Scientist: The target is a DUF551 domain-containing protein, possibly just one domain of it: MGNFMSVEKISGLNLKYPILTFPGEPEEGKIMTVRDAIEGFEIDNALLTGKEDGTVERNIMAIKALEAMDNYRWIPVDERTPKTSGAMREDEKLLILLPDGMRTVSFYISTSSGQKIFFDGWDTYNPVAWMPLPRNYLN

The starting design is a 67-residue minibinder: DEDEEDEDITIEIEREGDDVIITIIFSNGDEFQLYFDDNDGGKDIEEYREQALRLARAFIKARKENQ

How does it sit?

Colleague: The structures and effects here all come from computation, not experiment. On the binder's third strand, Asp30 hydrogen-bonds to the target's Thr111, Ser112 and Ser113, Glu31 pairs its backbone with Ser112, and Leu34 rests on Met88. From the binder's helix, Arg54 meets Gly121 and Trp122, while Leu55, Ala58 and Phe59 cover a largely hydrophobic patch around Ile109, Ile117 and Phe119. Every residue I number above 67 is the target's. Each variant is compared with the reference, the best design so far.

Scientist: What do Glu31→Asp and Phe59→Glu do?

Colleague: The predicted effect is strongly negative, and no reliable pose emerges. Phe59 lies against the target's Ile109, Thr111 and Ile117, where a carboxylate is probably costly to bury. Glu31 binds through its backbone, so shortening it seems the lesser suspect.

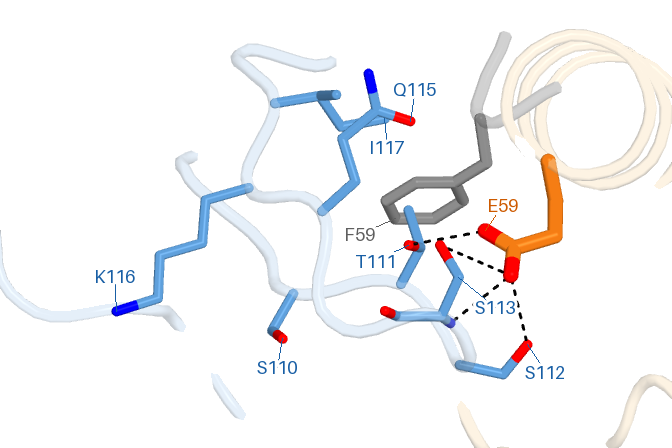
Phe59→Glu near the target's Thr111, Gln115 and Ile117, with the old side chain gray, the new one orange and target residues blue. Each close-up shows one of several predicted models, with close polar atoms joined by dashes; the text follows the consensus of the predictions, so the two can differ.

Scientist: And Glu4→Leu with Val20→Leu?

Colleague: That pair is computed to be favorable and becomes the reference. Neither position, in a loop and the second strand respectively, steadily touches the target before or after. Elsewhere, Phe36 gains contact with Met88, and Glu47 and Gln51 with Trp122, while Arg54 loses its hydrogen bond to Gly121. The benefit is presumably indirect.

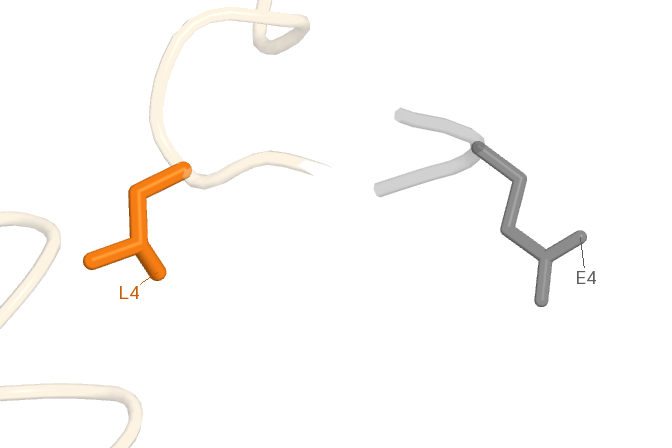
Glu4→Leu, with the old binder overlaid on the new pose and no target residue near enough to draw.

Scientist: What about Tyr35→Gln, Glu47→Tyr and Arg63→His?

Colleague: They are computed to be highly unfavorable, leaving the placement uncertain. In the reference, Tyr35 lies on the target's Ala87, Glu47 meets Trp122, and Arg63 only grazes Gln115. Losing the ring against Ala87 may matter, but no mutation is isolated.

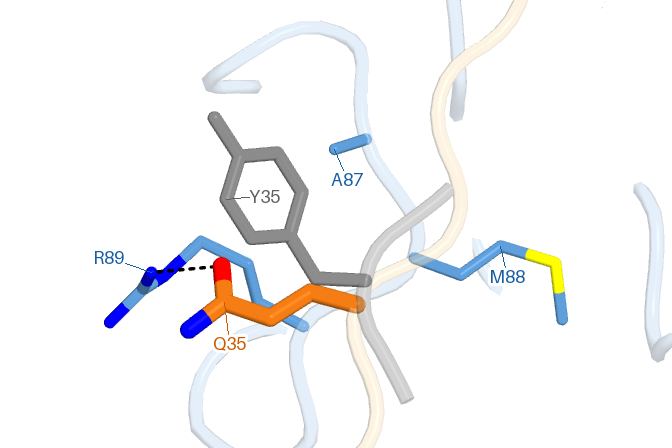
Tyr35→Gln beside the target's Ala87, Met88 and Arg89.

Scientist: Suppose we take Ile13→Met, Gly42→Ala and Lys43→Asp.

Colleague: The predicted effect is positive, and all three carry forward into the new reference. None has a lasting target contact, old or new. However, Asp37 gains a salt bridge to Arg89 and Tyr35 settles against Gly86, though Phe59 leaves Ile109. Alanine favors helices more than glycine does, and aspartate suits a helix's beginning, so they may steady the fold.

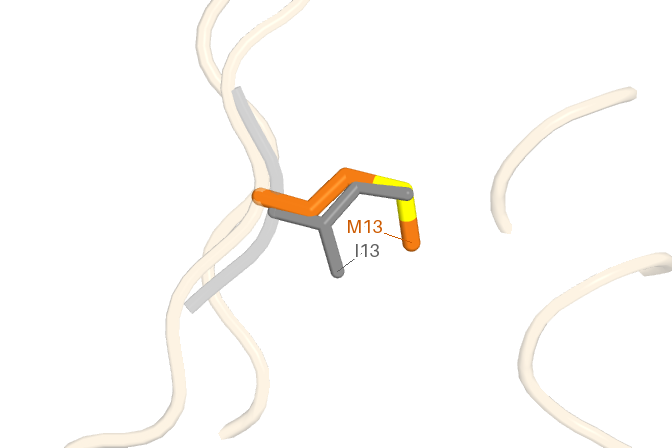
Ile13→Met, with no target residue close enough to show.

Scientist: How do Leu34→Phe, Glu50→Phe and Leu55→Gln fare?

Colleague: Their predicted effect is severely negative, with no dependable pose. Leu55 normally nestles among the target's Ile109, Ile117 and Phe119, an oily setting that probably suits glutamine poorly. The new rings might also crowd Met88 and Ile109 beside position 34, or Trp122 beside position 50.

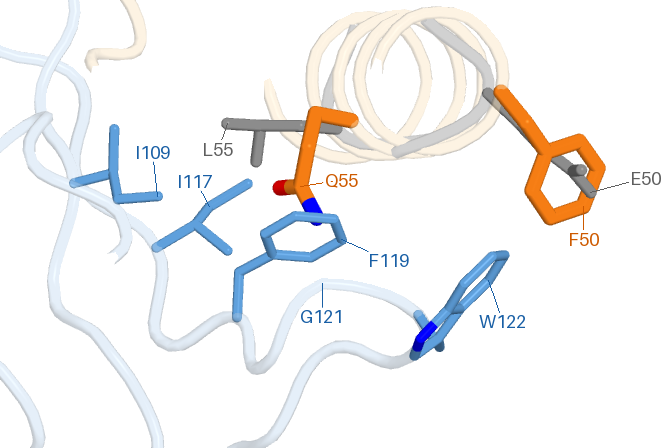
Leu55→Gln and Glu50→Phe overlaid on the reference pose, near the target's Ile109, Phe119 and Trp122.

Scientist: And Glu50→Pro, Arg54→Glu and Leu55→Phe?

Colleague: This variant is computed to be very unfavorable and cannot be placed with confidence. Arg54 lies along Phe119 and Trp122 and hydrogen-bonds to the latter's backbone, a role the shorter, acidic glutamate is unlikely to fill. Proline can disrupt the helix, and phenylalanine may not fit Leu55's space.

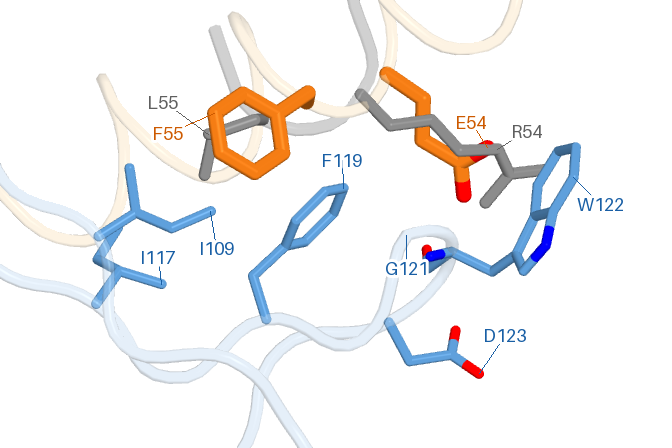
Leu55→Phe and Arg54→Glu superposed on the reference pose, by the target's Ile117, Phe119 and Trp122.

Scientist: What happens with Asp30→Tyr, Gln33→Ser and Gln51→Tyr?

Colleague: A large negative effect is predicted, without a credible pose. Asp30's compact carboxylate accepts hydrogen bonds from the target's Thr111–Ser113 turn, which tyrosine probably cannot reproduce. Gln51's fit against Gly121 and Trp122 could suffer too, whereas Gln33 only skims Gly86.

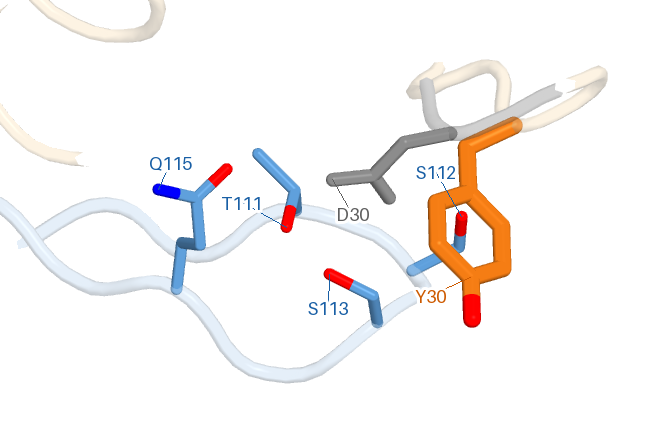
Asp30→Tyr on the reference pose, facing the target's Thr111, Ser112 and Ser113.

Scientist: How about Asp30→Phe, Glu47→Arg and Glu50→Arg?

Colleague: The combination is computed to be strongly unfavorable, and its position is unresolved. Phenylalanine's side chain offers none of Asp30's hydrogen bonds. Both glutamates border the target's Trp122, and reversing their charges near the binder's own Arg54 may add repulsion.

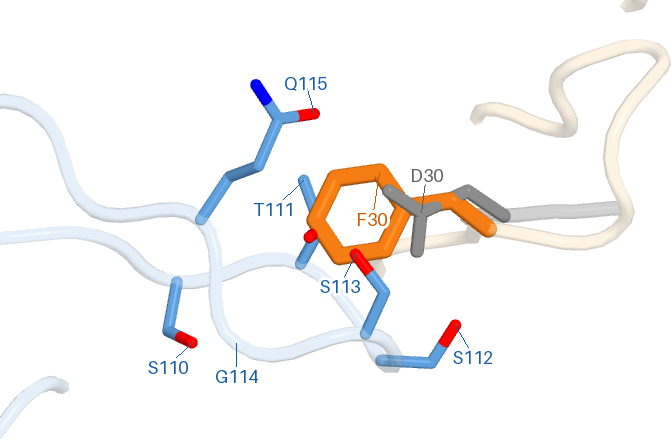
Asp30→Phe overlaid on the reference pose, near the target's Thr111, Ser112 and Ser113.

Scientist: Take Glu31→Arg, Leu34→Val and Glu47→Met.

Colleague: The predicted effect is about neutral, so the reference stays. Arg31 keeps the backbone pairing with Ser112, which needs no particular charge. Val34 still reaches Met88 and Ile109, and Met47 still meets Trp122. Phe59 gains a backbone hydrogen bond to Gln115, while Leu55 loses touch with Ile117.

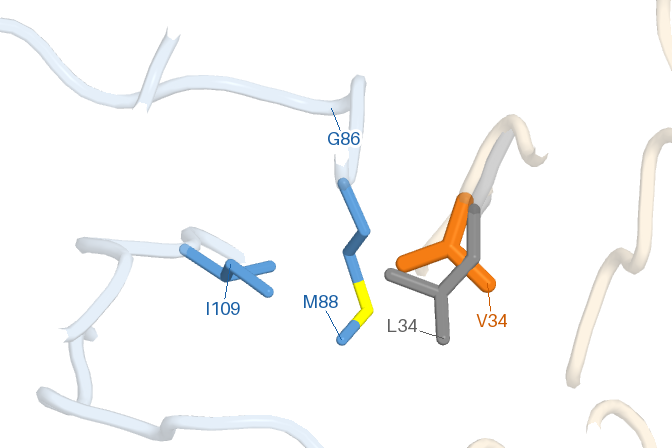
Leu34→Val beside the target's Gly86, Met88 and Ile109.

Scientist: What of Glu31→Gln, Asp37→His and Arg63→Ile?

Colleague: Those are computed to be unfavorable. Gln31 retains the pairing with Ser112, and Ile63 merely brushes Ile117 and Thr124 instead of Gln115. His37, though, gives up the salt bridge to Arg89. The binder shifts, gaining contacts through Phe32 and Gln33 but losing Asp19's bridge to Arg89, Tyr35's pairing with Gly86 and Leu34's contact with Ile109. Releasing Arg89 plausibly explains part of the cost.

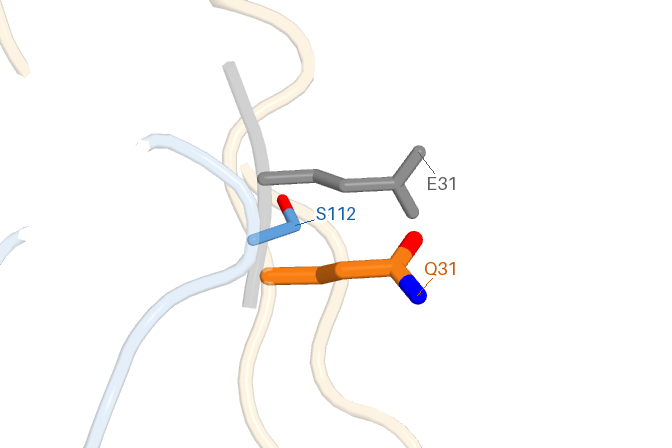
Glu31→Gln next to the target's Ser112.

Scientist: And Phe32→Tyr, Glu47→Pro and Glu50→Leu?

Colleague: The predicted effect is strongly negative. Tyr32 extends Phe32's contact with Thr111 to Ile109 and Ser110 and hydrogen-bonds to Gly86's backbone, and Ala58 and Phe59 add contacts. But positions 47 and 50 come off Trp122, Leu34 leaves Met88 and Ile109, and Asp19 loses Arg89. Those losses apparently outweigh the gains, perhaps because proline distorts the helix.

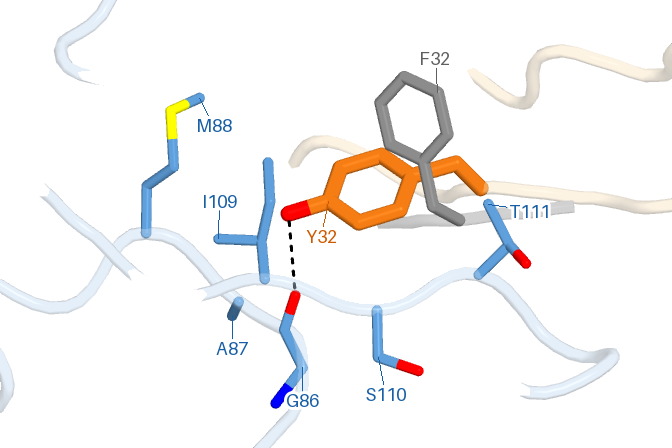
Phe32→Tyr among the target's Gly86, Ile109, Ser110 and Thr111.

Scientist: What do Phe36→Met, Arg54→Glu and Phe59→Glu give?

Colleague: They are computed to be deeply unfavorable, with no trustworthy pose. The ring against Met88 goes, and two acids replace the residues covering the target's Phe119, Trp122 and Ile117. Each acid has appeared in another strongly unfavorable variant, which suggests this surface dislikes them without separating their effects.

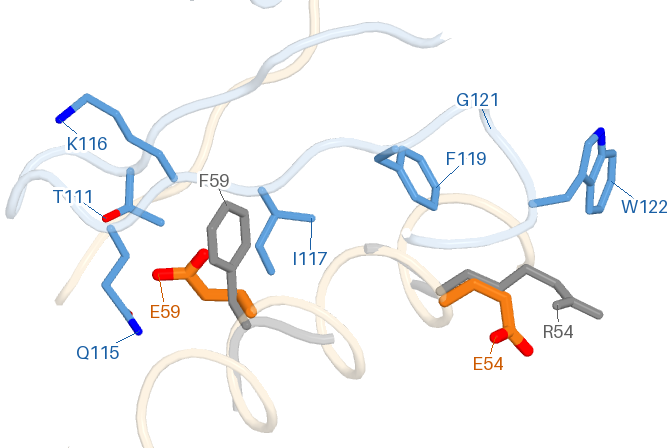
Phe59→Glu and Arg54→Glu placed on the reference pose, near the target's Ile117, Phe119 and Trp122.

Scientist: How do Gly29→Lys and Ala58→Pro compare?

Colleague: Their predicted effect is very negative, and the docking is uncertain. Gly29 only just reaches Ser112, and Ala58 is at the fringe of Ile117 and Thr124, so lost contacts explain little. Proline may kink the helix beside Phe59, or lysine may strain the backbone leading into Asp30.

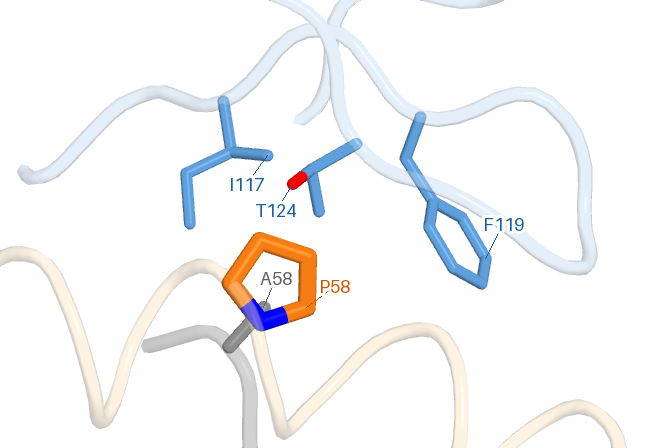
Ala58→Pro overlaid on the reference pose, by the target's Ile117, Phe119 and Thr124.

Scientist: Consider Asp30→Ser, Leu55→Met and Ala58→Trp.

Colleague: That set is computed to be highly unfavorable, with no settled pose. Serine is polar but lacks aspartate's reach and charge for the Thr111–Ser113 turn. Methionine may fill Leu55's hydrophobic site less snugly, and tryptophan may be too bulky beside Ile117.

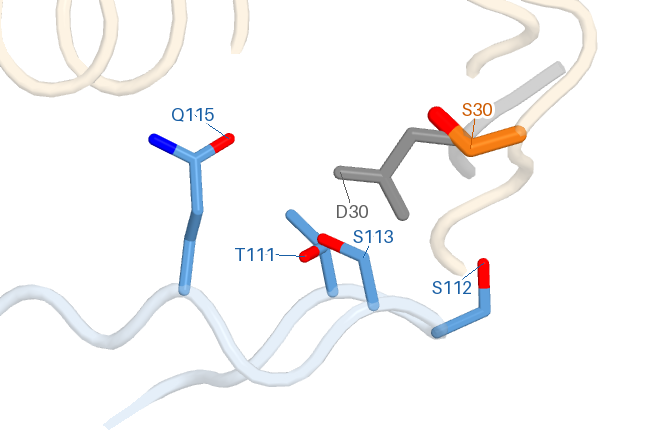
Asp30→Ser superposed on the reference pose, at the target's Thr111, Ser112 and Ser113.

Scientist: And Asp30→Leu, Phe32→Ser and Phe36→Met?

Colleague: Here the predicted effect is heavily negative, and no convincing pose appears. Leucine approximates aspartate's shape without its hydrogen bonding, suggesting shape alone is insufficient. Yet the strand also loses its rings against Thr111 and Met88, so the cause may be shared.

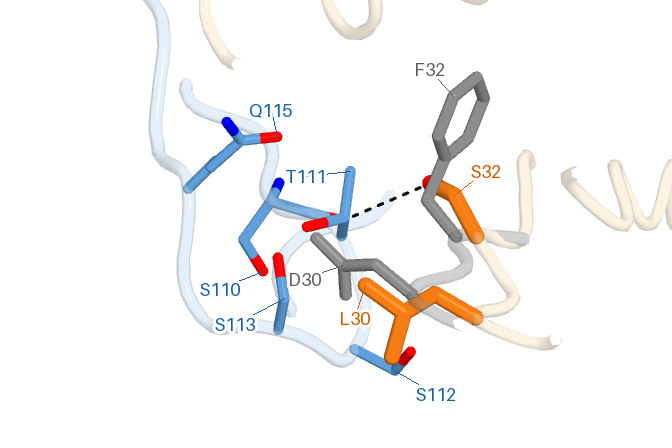
Asp30→Leu and Phe32→Ser near the target's Thr111, Ser112 and Ser113.

Scientist: What about Phe32→Tyr with Ala58→Pro?

Colleague: The pair is computed to be strongly unfavorable and lacks a reliable placement. Tyr32 has kept a pose against Thr111 in another variant, so proline in the helix near Ile117 is the likelier disruption. That variant also fares badly, though, so tyrosine may contribute.

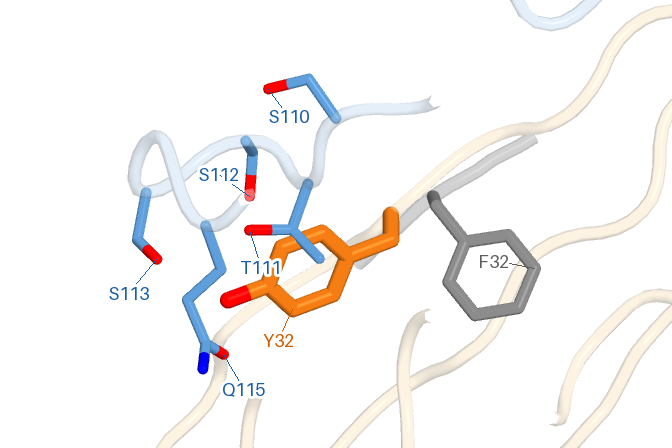
Phe32→Tyr on the reference pose, near the target's Ser110, Thr111 and Ser112.

Scientist: Which design comes out best overall?

Colleague: The one carrying Glu4→Leu, Ile13→Met, Val20→Leu, Gly42→Ala and Lys43→Asp. Its modelled interface is confident, and the predicted effect relative to the start is strongly positive. Its sequence is: DEDLEDEDITIEMEREGDDLIITIIFSNGDEFQLYFDDNDGADDIEEYREQALRLARAFIKARKENQ

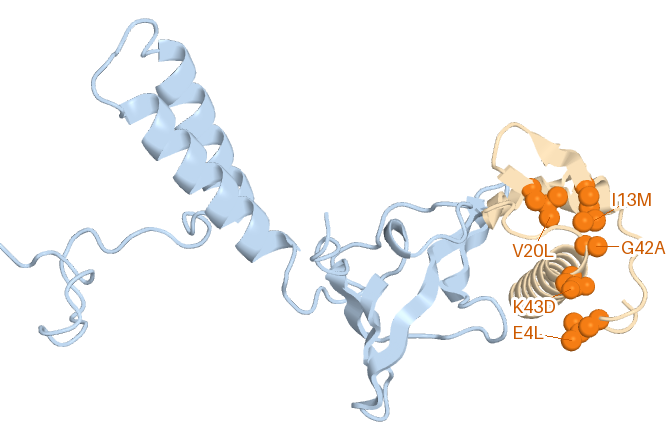
The whole final complex, with the target pale blue, the binder pale orange and side chains that differ from the start as orange spheres.

Scientist: So what does this target want from a binder?

Colleague: The predictions favor a strand that pairs its backbone with the target's Ser112, Gly86 and Met88. They favor aspartate at binder position 30 for the Thr111–Ser113 turn, acids at 19 and 37 for Arg89, rings at 32, 35 and 36, and an aliphatic residue at 34. On the helix, they favor Leu55 and Phe59 over the hydrophobic patch, Arg54 along Phe119 and Trp122, and long side chains at 47, 50 and 51 around Trp122.

Arginine at 31, valine at 34 and methionine at 47 are tolerated together. The predictions argue against replacing Asp30 or Leu55, adding acids at 54 or 59, and putting proline in the helix, although these mutations always come with others. Both computed gains arise at positions without steady target contact, which suggests preserving the contacting side chains and refining the fold behind them.